Biochemist: How does a nanobody grip a largely helical surface where charged side chains sit among nonpolar ones, given that burying a polar group costs it its water? That is the problem at this site on a DUF86 domain-containing protein from Micrococcales.

The target sequence is: MRLESAKLLWDASEAAKAVRTFTEDVTRDQFFADLLLRSAVERQLEVLGEALVRLRRDDLETAGRIPDLRKIIGMRNVIAHEYGDIDYETVWVVVTKYIGPLIADLDRLLAEADSPTDPIKLGSP

The starting nanobody is: QVQLVESGGGSVQPGGSLRLSCVVSGYIDIVDAAGWFRQVPGKGLEWVSGIVLVYDKTYYADSVKGRFTISQDNAKNTVYLQMNSLKPEDTAMYYCAAGPSLSGSEDEENYWGKGTQVTVSS

Modelled complex:
Amino acid sequence: MRLESAKLLWDASEAAKAVRTFTEDVTRDQFFADLLLRSAVERQLEVLGEALVRLRRDDLETAGRIPDLRKIIGMRNVIAHEYGDIDYETVWVVVTKYIGPLIADLDRLLAEADSPTDPIKLGSP
Amino acid sequence: QVQLVESGGGSVQPGGSLRLSCVVSGYIDIVDAAGWFRQVPGKGLEWVSGIVLVYDKTYYADSVKGRFTISQDNAKNTVYLQMNSLKPEDTAMYYCAAGPSLSGSEDEENYWGKGTQVTVSS
Repeated sequence: MRLESAKLLWDASEAAKAVRTFTEDVTRDQFFADLLLRSAVERQLEVLGEALVRLRRDDLETAGRIPDLRKIIGMRNVIAHEYGDIDYETVWVVVTKYIGPLIADLDRLLAEADSPTDPIKLGSP
Repeated sequence: QVQLVESGGGSVQPGGSLRLSCVVSGYIDIVDAAGWFRQVPGKGLEWVSGIVLVYDKTYYADSVKGRFTISQDNAKNTVYLQMNSLKPEDTAMYYCAAGPSLSGSEDEENYWGKGTQVTVSS
């Protein structure tokens, strides 16, 4: 894994974990009633989506190992477009359904980047 | 590389209907959004409609709401624009666009078709 890709994965992981932290024990009614919370979640979803779009552009192979990549990137279009009101129902679905599995996928990929094994170094003549 | 091919344009009387098609091919894994723009000669591009493909979430300019419908067929990699109750002011060259963003940000490239002409004669 390239160093630049590991940085993008780390940025995405930090943003996704922030979303999870902000919405811990939050009900749907609380989310829809709380403009400050929605604004904070929107910002982190934008950071997350931007990191993953850049990852897909720069390292398609690594990005292809994220099963729900398109759902997360697509959420950026729901939030950051100029053509209508933000669909907070879709935002809530992403928060409750896709953020957790995404964090697990990102953590797995980051763990592979930190793996210290290099048998070629040990096996060199 | 993503290629877009529009079809379905033509001439109709006011009140008529047309269905535009946009077939998307190539590296479609980078296509998260698609949409339609139109241009009258001598004027700038006007956004008409857009879709976020993974959510099937659709958007419309106020000038076409209730008359136009954007949709997709994932099996055929095709985006449609059903145009009903057509008016002379809908006369334009219609372009399909597709890529990572509904509007094409400065850091991202959307791909464009060559356009298909729609003419509504009064």

Structural biologist: Every structure and binding outcome here comes from computation rather than experiment. Numbering runs sequentially along each chain, not by an antibody scheme. Each step is compared with the parent sequence, meaning the best design so far.

Biochemist: Binder Lys57, in CDR2, forms a salt bridge with target Asp87. Does K57I cost us anything in binding?

Structural biologist: No, it gains predicted binding and joins the parent sequence. Ile57 rests against target Val78, Asp87 and Thr90. Covering that partly nonpolar patch probably outweighs a salt bridge that competes with water.

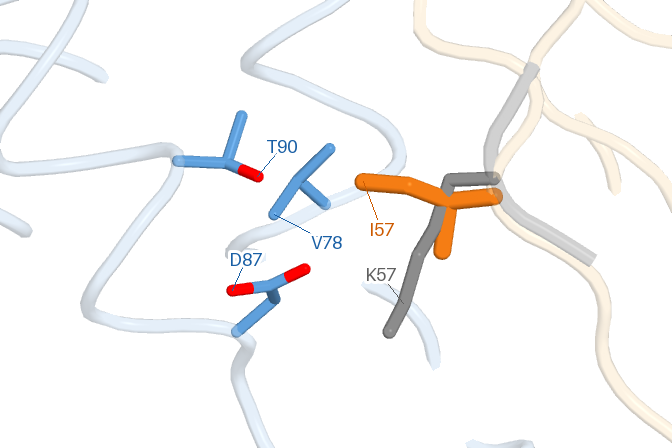
K57I, with the old side chain gray, the new one orange, and target Val78, Asp87 and Thr90 blue. The close-ups each come from a single predicted structure, whose polar contacts are dashed; the text follows the consensus of the predictions, so the two can differ.

Biochemist: Binder Tyr55, also in CDR2, hydrogen-bonds to the target's Lys71 backbone and lies against Lys71, Gly74, Met75, Val78, Thr90 and Val94. Is Y55M a neutral change?

Structural biologist: No, it's predicted to be highly detrimental, and no reliable binding arrangement emerges. Flexible methionine presumably cannot replace the broad ring and its hydroxyl.

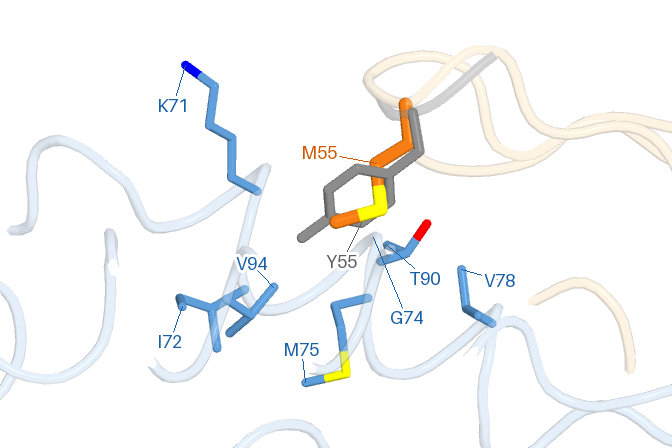
Y55M among target Lys71, Gly74, Met75, Val78, Thr90 and Val94.

Biochemist: Y55F+I57K changes that same tyrosine and the isoleucine beside target Val78. Do we lose affinity?

Structural biologist: Yes, modelled affinity falls sharply. Binder Phe55 keeps the ring contacts without the hydrogen bond, while Lys57 trades its broader packing for the old salt bridge. Both may contribute, and this step cannot separate them.

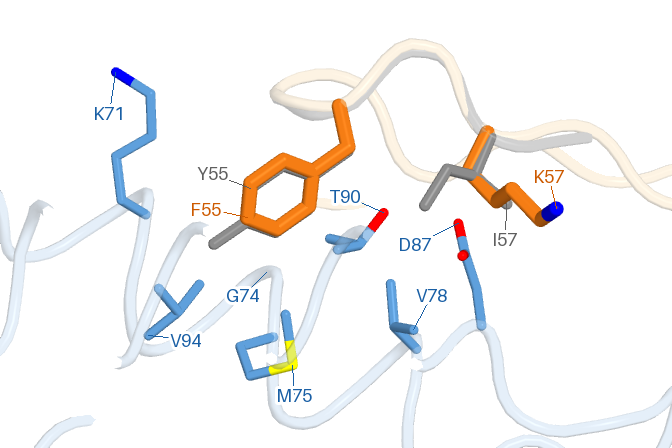
Y55F+I57K near target Lys71, Met75, Val78, Asp87 and Thr90.

Biochemist: With binder Ile57 touching target Val78, Asp87 and Thr90, does I57P lose or gain affinity?

Structural biologist: It loses a great deal of predicted affinity, and its placement is uncertain. Proline lacks a backbone NH and restricts the chain, so it may distort CDR2.

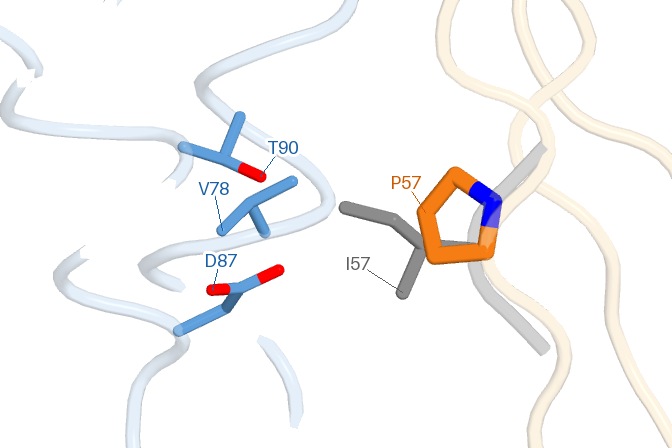
I57P beside target Val78, Asp87 and Thr90.

Biochemist: In CDR1, binder Asp29 hydrogen-bonds through its backbone to target Arg56. Does D29S cost us anything?

Structural biologist: No cost; computed binding holds, though without a gain we keep aspartate. Serine makes the same backbone bond, which likely explains the tolerance.

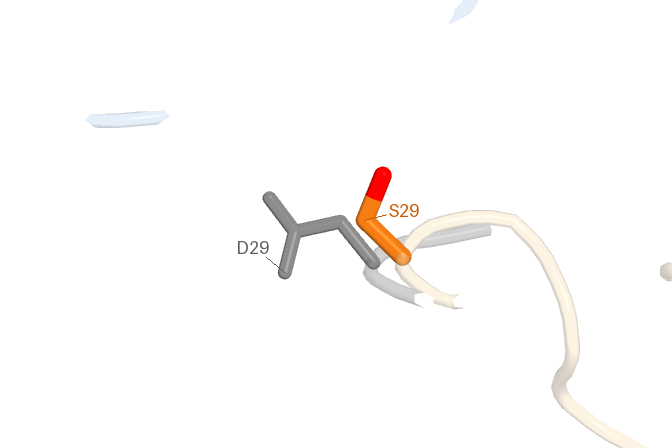
D29S, with no target residue close enough to be drawn.

Biochemist: Binder Val52, in CDR2, sits against target Gly74 and Asn77. Is V52A neutral as far as binding goes?

Structural biologist: Yes, neutral in the prediction, so valine stays. Alanine still touches target Asn77, while binder Val54 takes over the Gly74 contact and binder Tyr59 bonds to the Asn77 backbone. These neighbours may compensate for the smaller side chain.

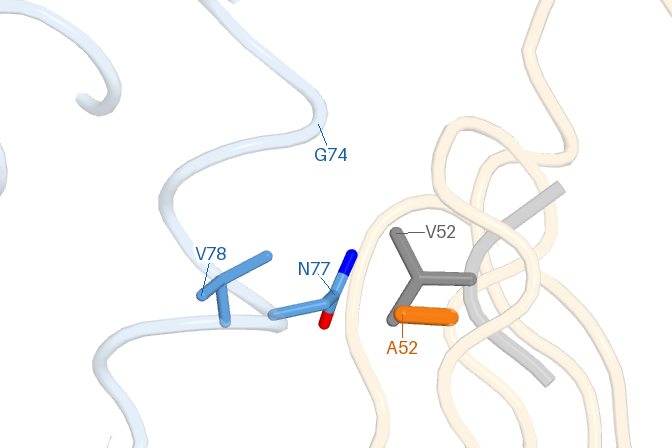
V52A beside target Gly74, Asn77 and Val78.

Biochemist: Binder Ile30 in CDR1 leans on target Arg56, and binder Tyr59 in CDR2 on target Tyr83 and Gly84. If we make I30G+Y59F, do we lose affinity?

Structural biologist: No, we gain predicted affinity, and both swaps enter the parent sequence. Phenylalanine keeps the ring contacts, glycine hardly reaches target Arg56, and binder Tyr55 loses touch with target Val94. The contacts don't explain the gain, and neither swap can be credited alone.

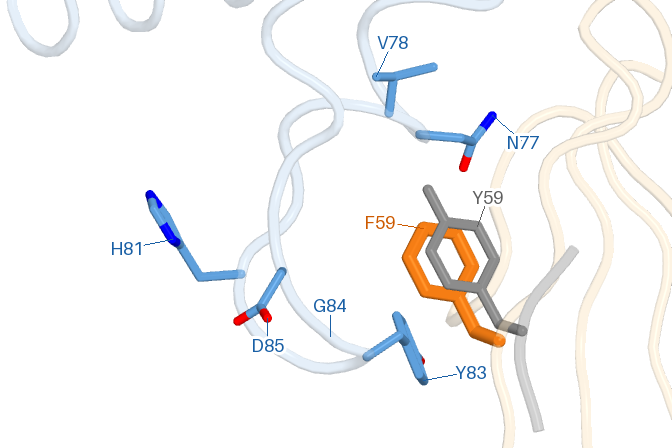
Y59F near target Asn77, Val78, His81, Tyr83 and Gly84.

Biochemist: Binder Tyr55 still bonds to target Lys71, and binder Asp107, in CDR3, uses its backbone to bond to target Arg57. Does Y55F+D107E lose or gain affinity relative to the parent sequence?

Structural biologist: It loses computed affinity heavily. Both hydrogen bonds disappear and binder Ile57 leaves target Val78, although a few contacts form elsewhere. Phenylalanine keeps the ring's packing, so I suspect the missing hydroxyl, but this pair alone cannot establish that.

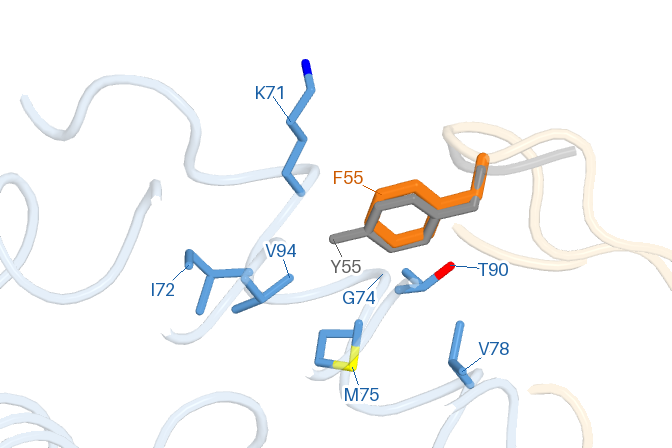
Y55F among target Lys71, Gly74, Met75, Val78 and Thr90.

Biochemist: At those same two hydrogen-bonding positions, does Y55D+D107K cost us binding?

Structural biologist: Yes, much of the predicted binding is lost, with no dependable model of the complex. Aspartate would put a charge where the ring covers a largely nonpolar patch, and lysine might repel target Arg57. Either could contribute.

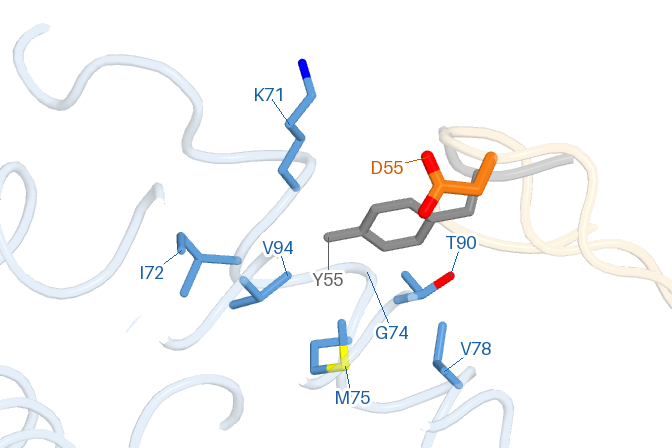
Y55D, laid onto the parent's pose, near target Lys71, Gly74, Met75 and Val78.

Biochemist: Binder Asp32 in CDR1 forms a salt bridge with target Arg56, and the backbone of binder Pro100 in CDR3 bonds to target Asn77. Is D32T+P100I neutral?

Structural biologist: No, it's strongly detrimental in the calculation, and the nanobody cannot be placed with confidence. Losing the negative charge is a plausible cause, but I cannot exclude the bulkier isoleucine.

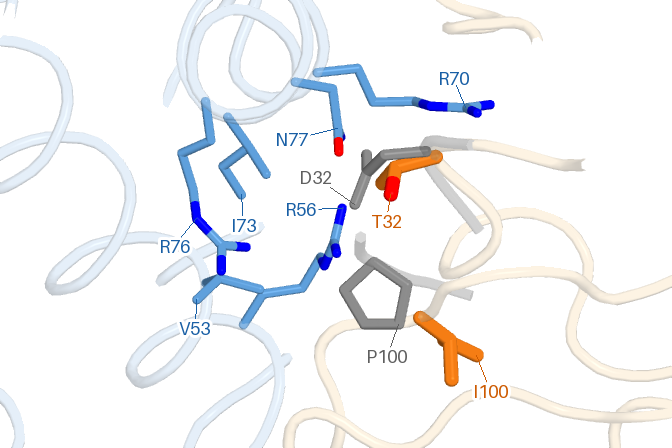
D32T+P100I, laid onto the parent's pose, near target Val53, Arg56, Arg70, Arg76 and Asn77.

Biochemist: Binder Val52 now touches target Gly74, Asn77 and Val78, while binder Ser101 in CDR3 only grazes target Arg76 and Asn77. If we make V52D+S101R, do we lose affinity?

Structural biologist: Yes, expected affinity falls steeply. The arginine pairs with target Glu46 but also presses against positively charged Arg76, and the aspartate retains only the Asn77 contact. Repulsion and the cost of burying a carboxylate may outweigh the added attraction.

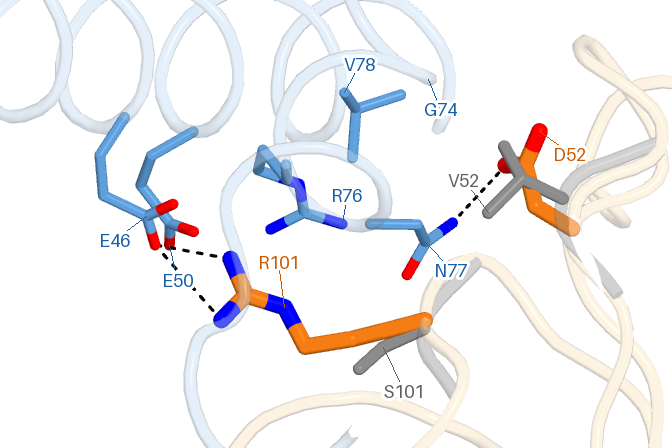
V52D+S101R near target Glu46, Gly74, Arg76, Asn77 and Val78.

Biochemist: Returning to binder Asp107 and its backbone bond to target Arg57, does D107E alone lose or gain affinity?

Structural biologist: Neither gain nor loss is predicted, so we keep aspartate. Glutamate gives up that bond and approaches the like charge of target Glu50, apparently at little cost. This points to Y55F as the damaging half of Y55F+D107E, probably because the target's backbone loses its hydrogen-bond partner.

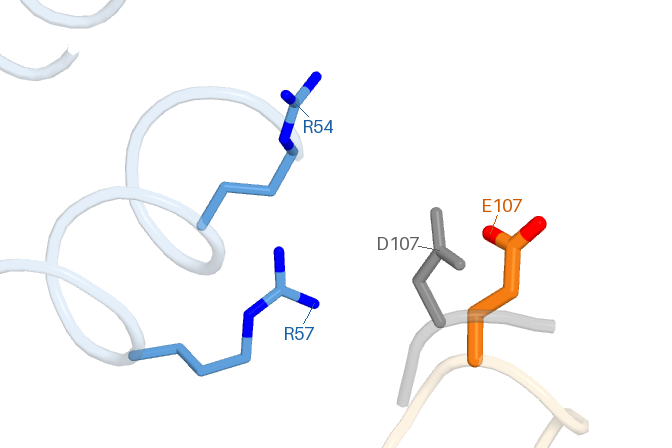
D107E beside target Arg54 and Arg57.

Biochemist: Binder Leu53 in CDR2 just brushes target Arg70. Binder Ser103 in CDR3 lies against target Tyr83, bonding through both backbone and side chain. Does L53V+S103V cost us anything?

Structural biologist: No cost; modelled binding holds, and the parent sequence stands. Binder Val53 remains marginal, and Val103 keeps only the backbone bond, suggesting that the serine hydroxyl is dispensable.

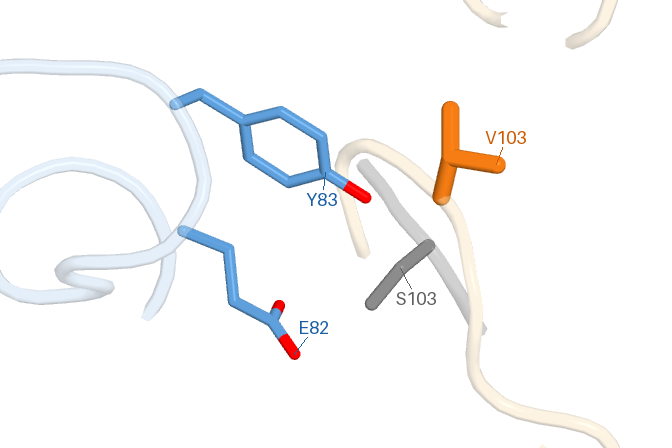
S103V beside target Glu82 and Tyr83.

Biochemist: Is S103T, at that same serine against target Tyr83, a neutral change?

Structural biologist: Yes, it's predicted to be neutral and isn't carried forward. Threonine touches the tyrosine without either hydrogen bond, so this position seems to accept several ways of making contact.

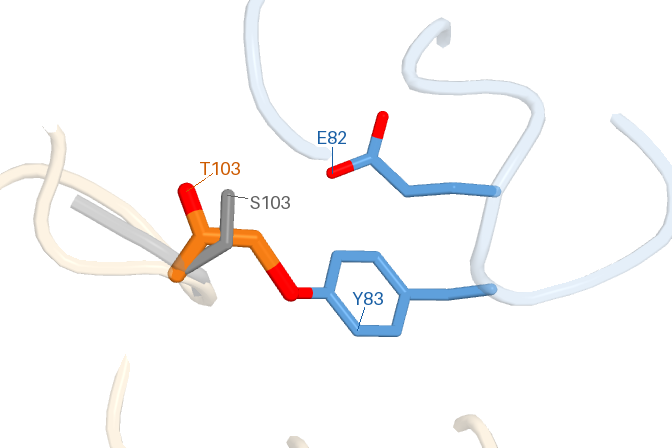
S103T beside target Glu82 and Tyr83.

Biochemist: Binder Asp32 pairs with target Arg56. If we make D32M, do we lose affinity?

Structural biologist: Yes, computed affinity drops a long way. Methionine settles against target Arg70 and Ile73, but target Arg56 loses both the salt bridge and its bond to binder Asp29. The carboxylate may hold that arginine in position, which would also fit the D32T+P100I result.

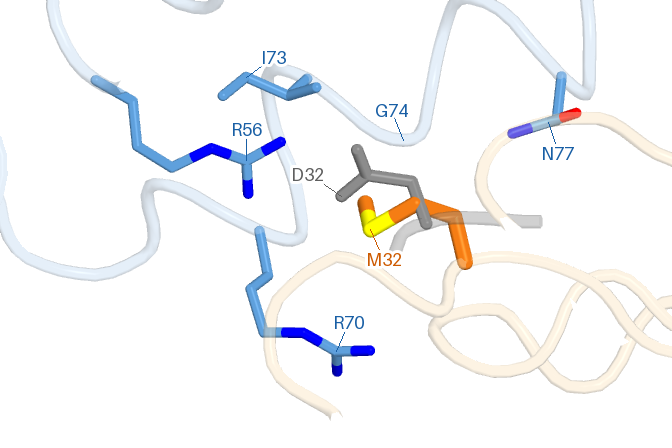
D32M near target Arg56, Arg70 and Ile73.

Biochemist: Binder Leu53 has only that glancing contact with target Arg70. Does L53Y lose or gain affinity?

Structural biologist: It loses predicted affinity. Tyrosine scarcely reaches the arginine either, and binder Asp32 adds a contact with target Ile73, so the contacts offer no clear reason.

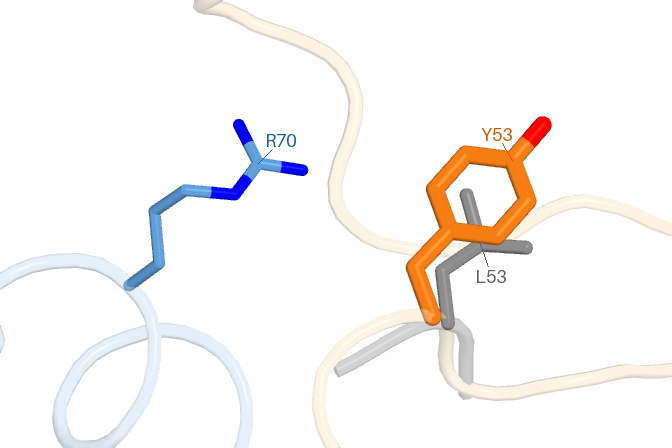
L53Y beside target Arg70.

Biochemist: Binder Val31 in CDR1 and Pro100 in CDR3 bond through their backbones to target Arg70 and Asn77, respectively. Does V31N+P100R cost us binding?

Structural biologist: Yes, the modelled loss is large. Both bonds survive, but the new arginine, lying against target Val53, comes close to target Arg56 and Arg57. Binder Asp29 also loses its backbone bond, and binder Ile57 its contact with target Val78. Charge repulsion is a likely contributor, though neither swap is isolated.

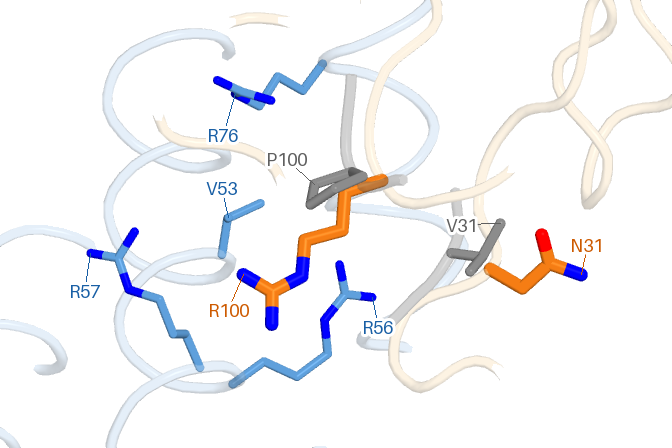
V31N+P100R near target Val53, Arg56, Arg57 and Arg76.

Biochemist: At that same proline, with its backbone bond to target Asn77, is P100V neutral?

Structural biologist: No, it's predicted to be beneficial and joins the parent sequence. Valine keeps the bond, and binder Tyr55 regains target Val94. Releasing proline's constraint may let the loop settle better, but the local contacts don't show why.

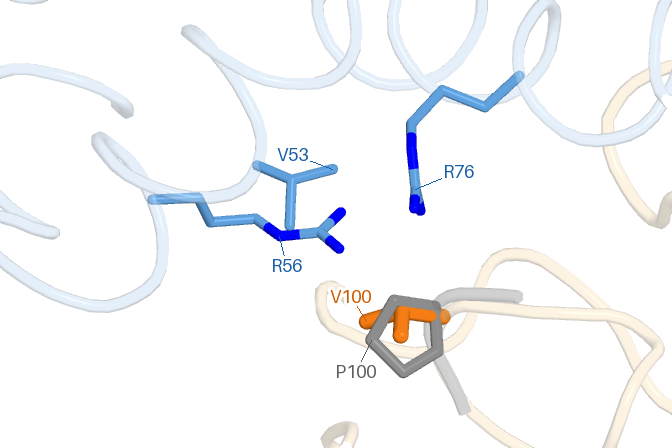
P100V near target Val53, Arg56 and Arg76.

Biochemist: Which design is best overall?

Structural biologist: The one carrying I30G+K57I+Y59F+P100V. Its predicted binding is far better than the starting nanobody's, and its interface is modelled with confidence.

Its sequence is: QVQLVESGGGSVQPGGSLRLSCVVSGYIDGVDAAGWFRQVPGKGLEWVSGIVLVYDITFYADSVKGRFTISQDNAKNTVYLQMNSLKPEDTAMYYCAAGVSLSGSEDEENYWGKGTQVTVSS

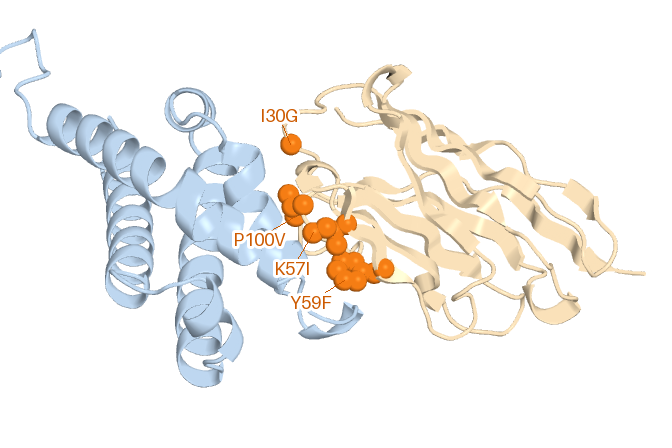
The final complex, with the target pale blue, the binder pale orange and the side chains that differ from the start as orange spheres.

Biochemist: What does this target want from a binder?

Structural biologist: The predictions favor tyrosine at binder position 55, with its ring over the target's Gly74, Met75 and Val78 patch and its hydroxyl bonded to the Lys71 backbone. They favor isoleucine at binder position 57 to extend that packing, and aspartate at 32 to pair with target Arg56. Salt bridges evidently differ in worth: trading one for packing helps at 57 and hurts at 32.

Around that core, the predictions favor a small nonpolar residue at binder position 52 and valine at 100, with Gly30 and Phe59 supported only as a pair. Binder positions 29, 103 and 107 tolerate modest swaps. Binder Trp47 and Leu102 contact target Tyr83, and binder Glu108 pairs with target Arg76, but no step tests their importance.

The predictions argue against removing the binder's Tyr55 hydroxyl or Asp32 charge, and against proline at 57 or tyrosine at 53. More tentatively, since the evidence comes from paired swaps, they discourage carboxylates on the nonpolar patch and added positive charge in CDR3 beside the target's arginines.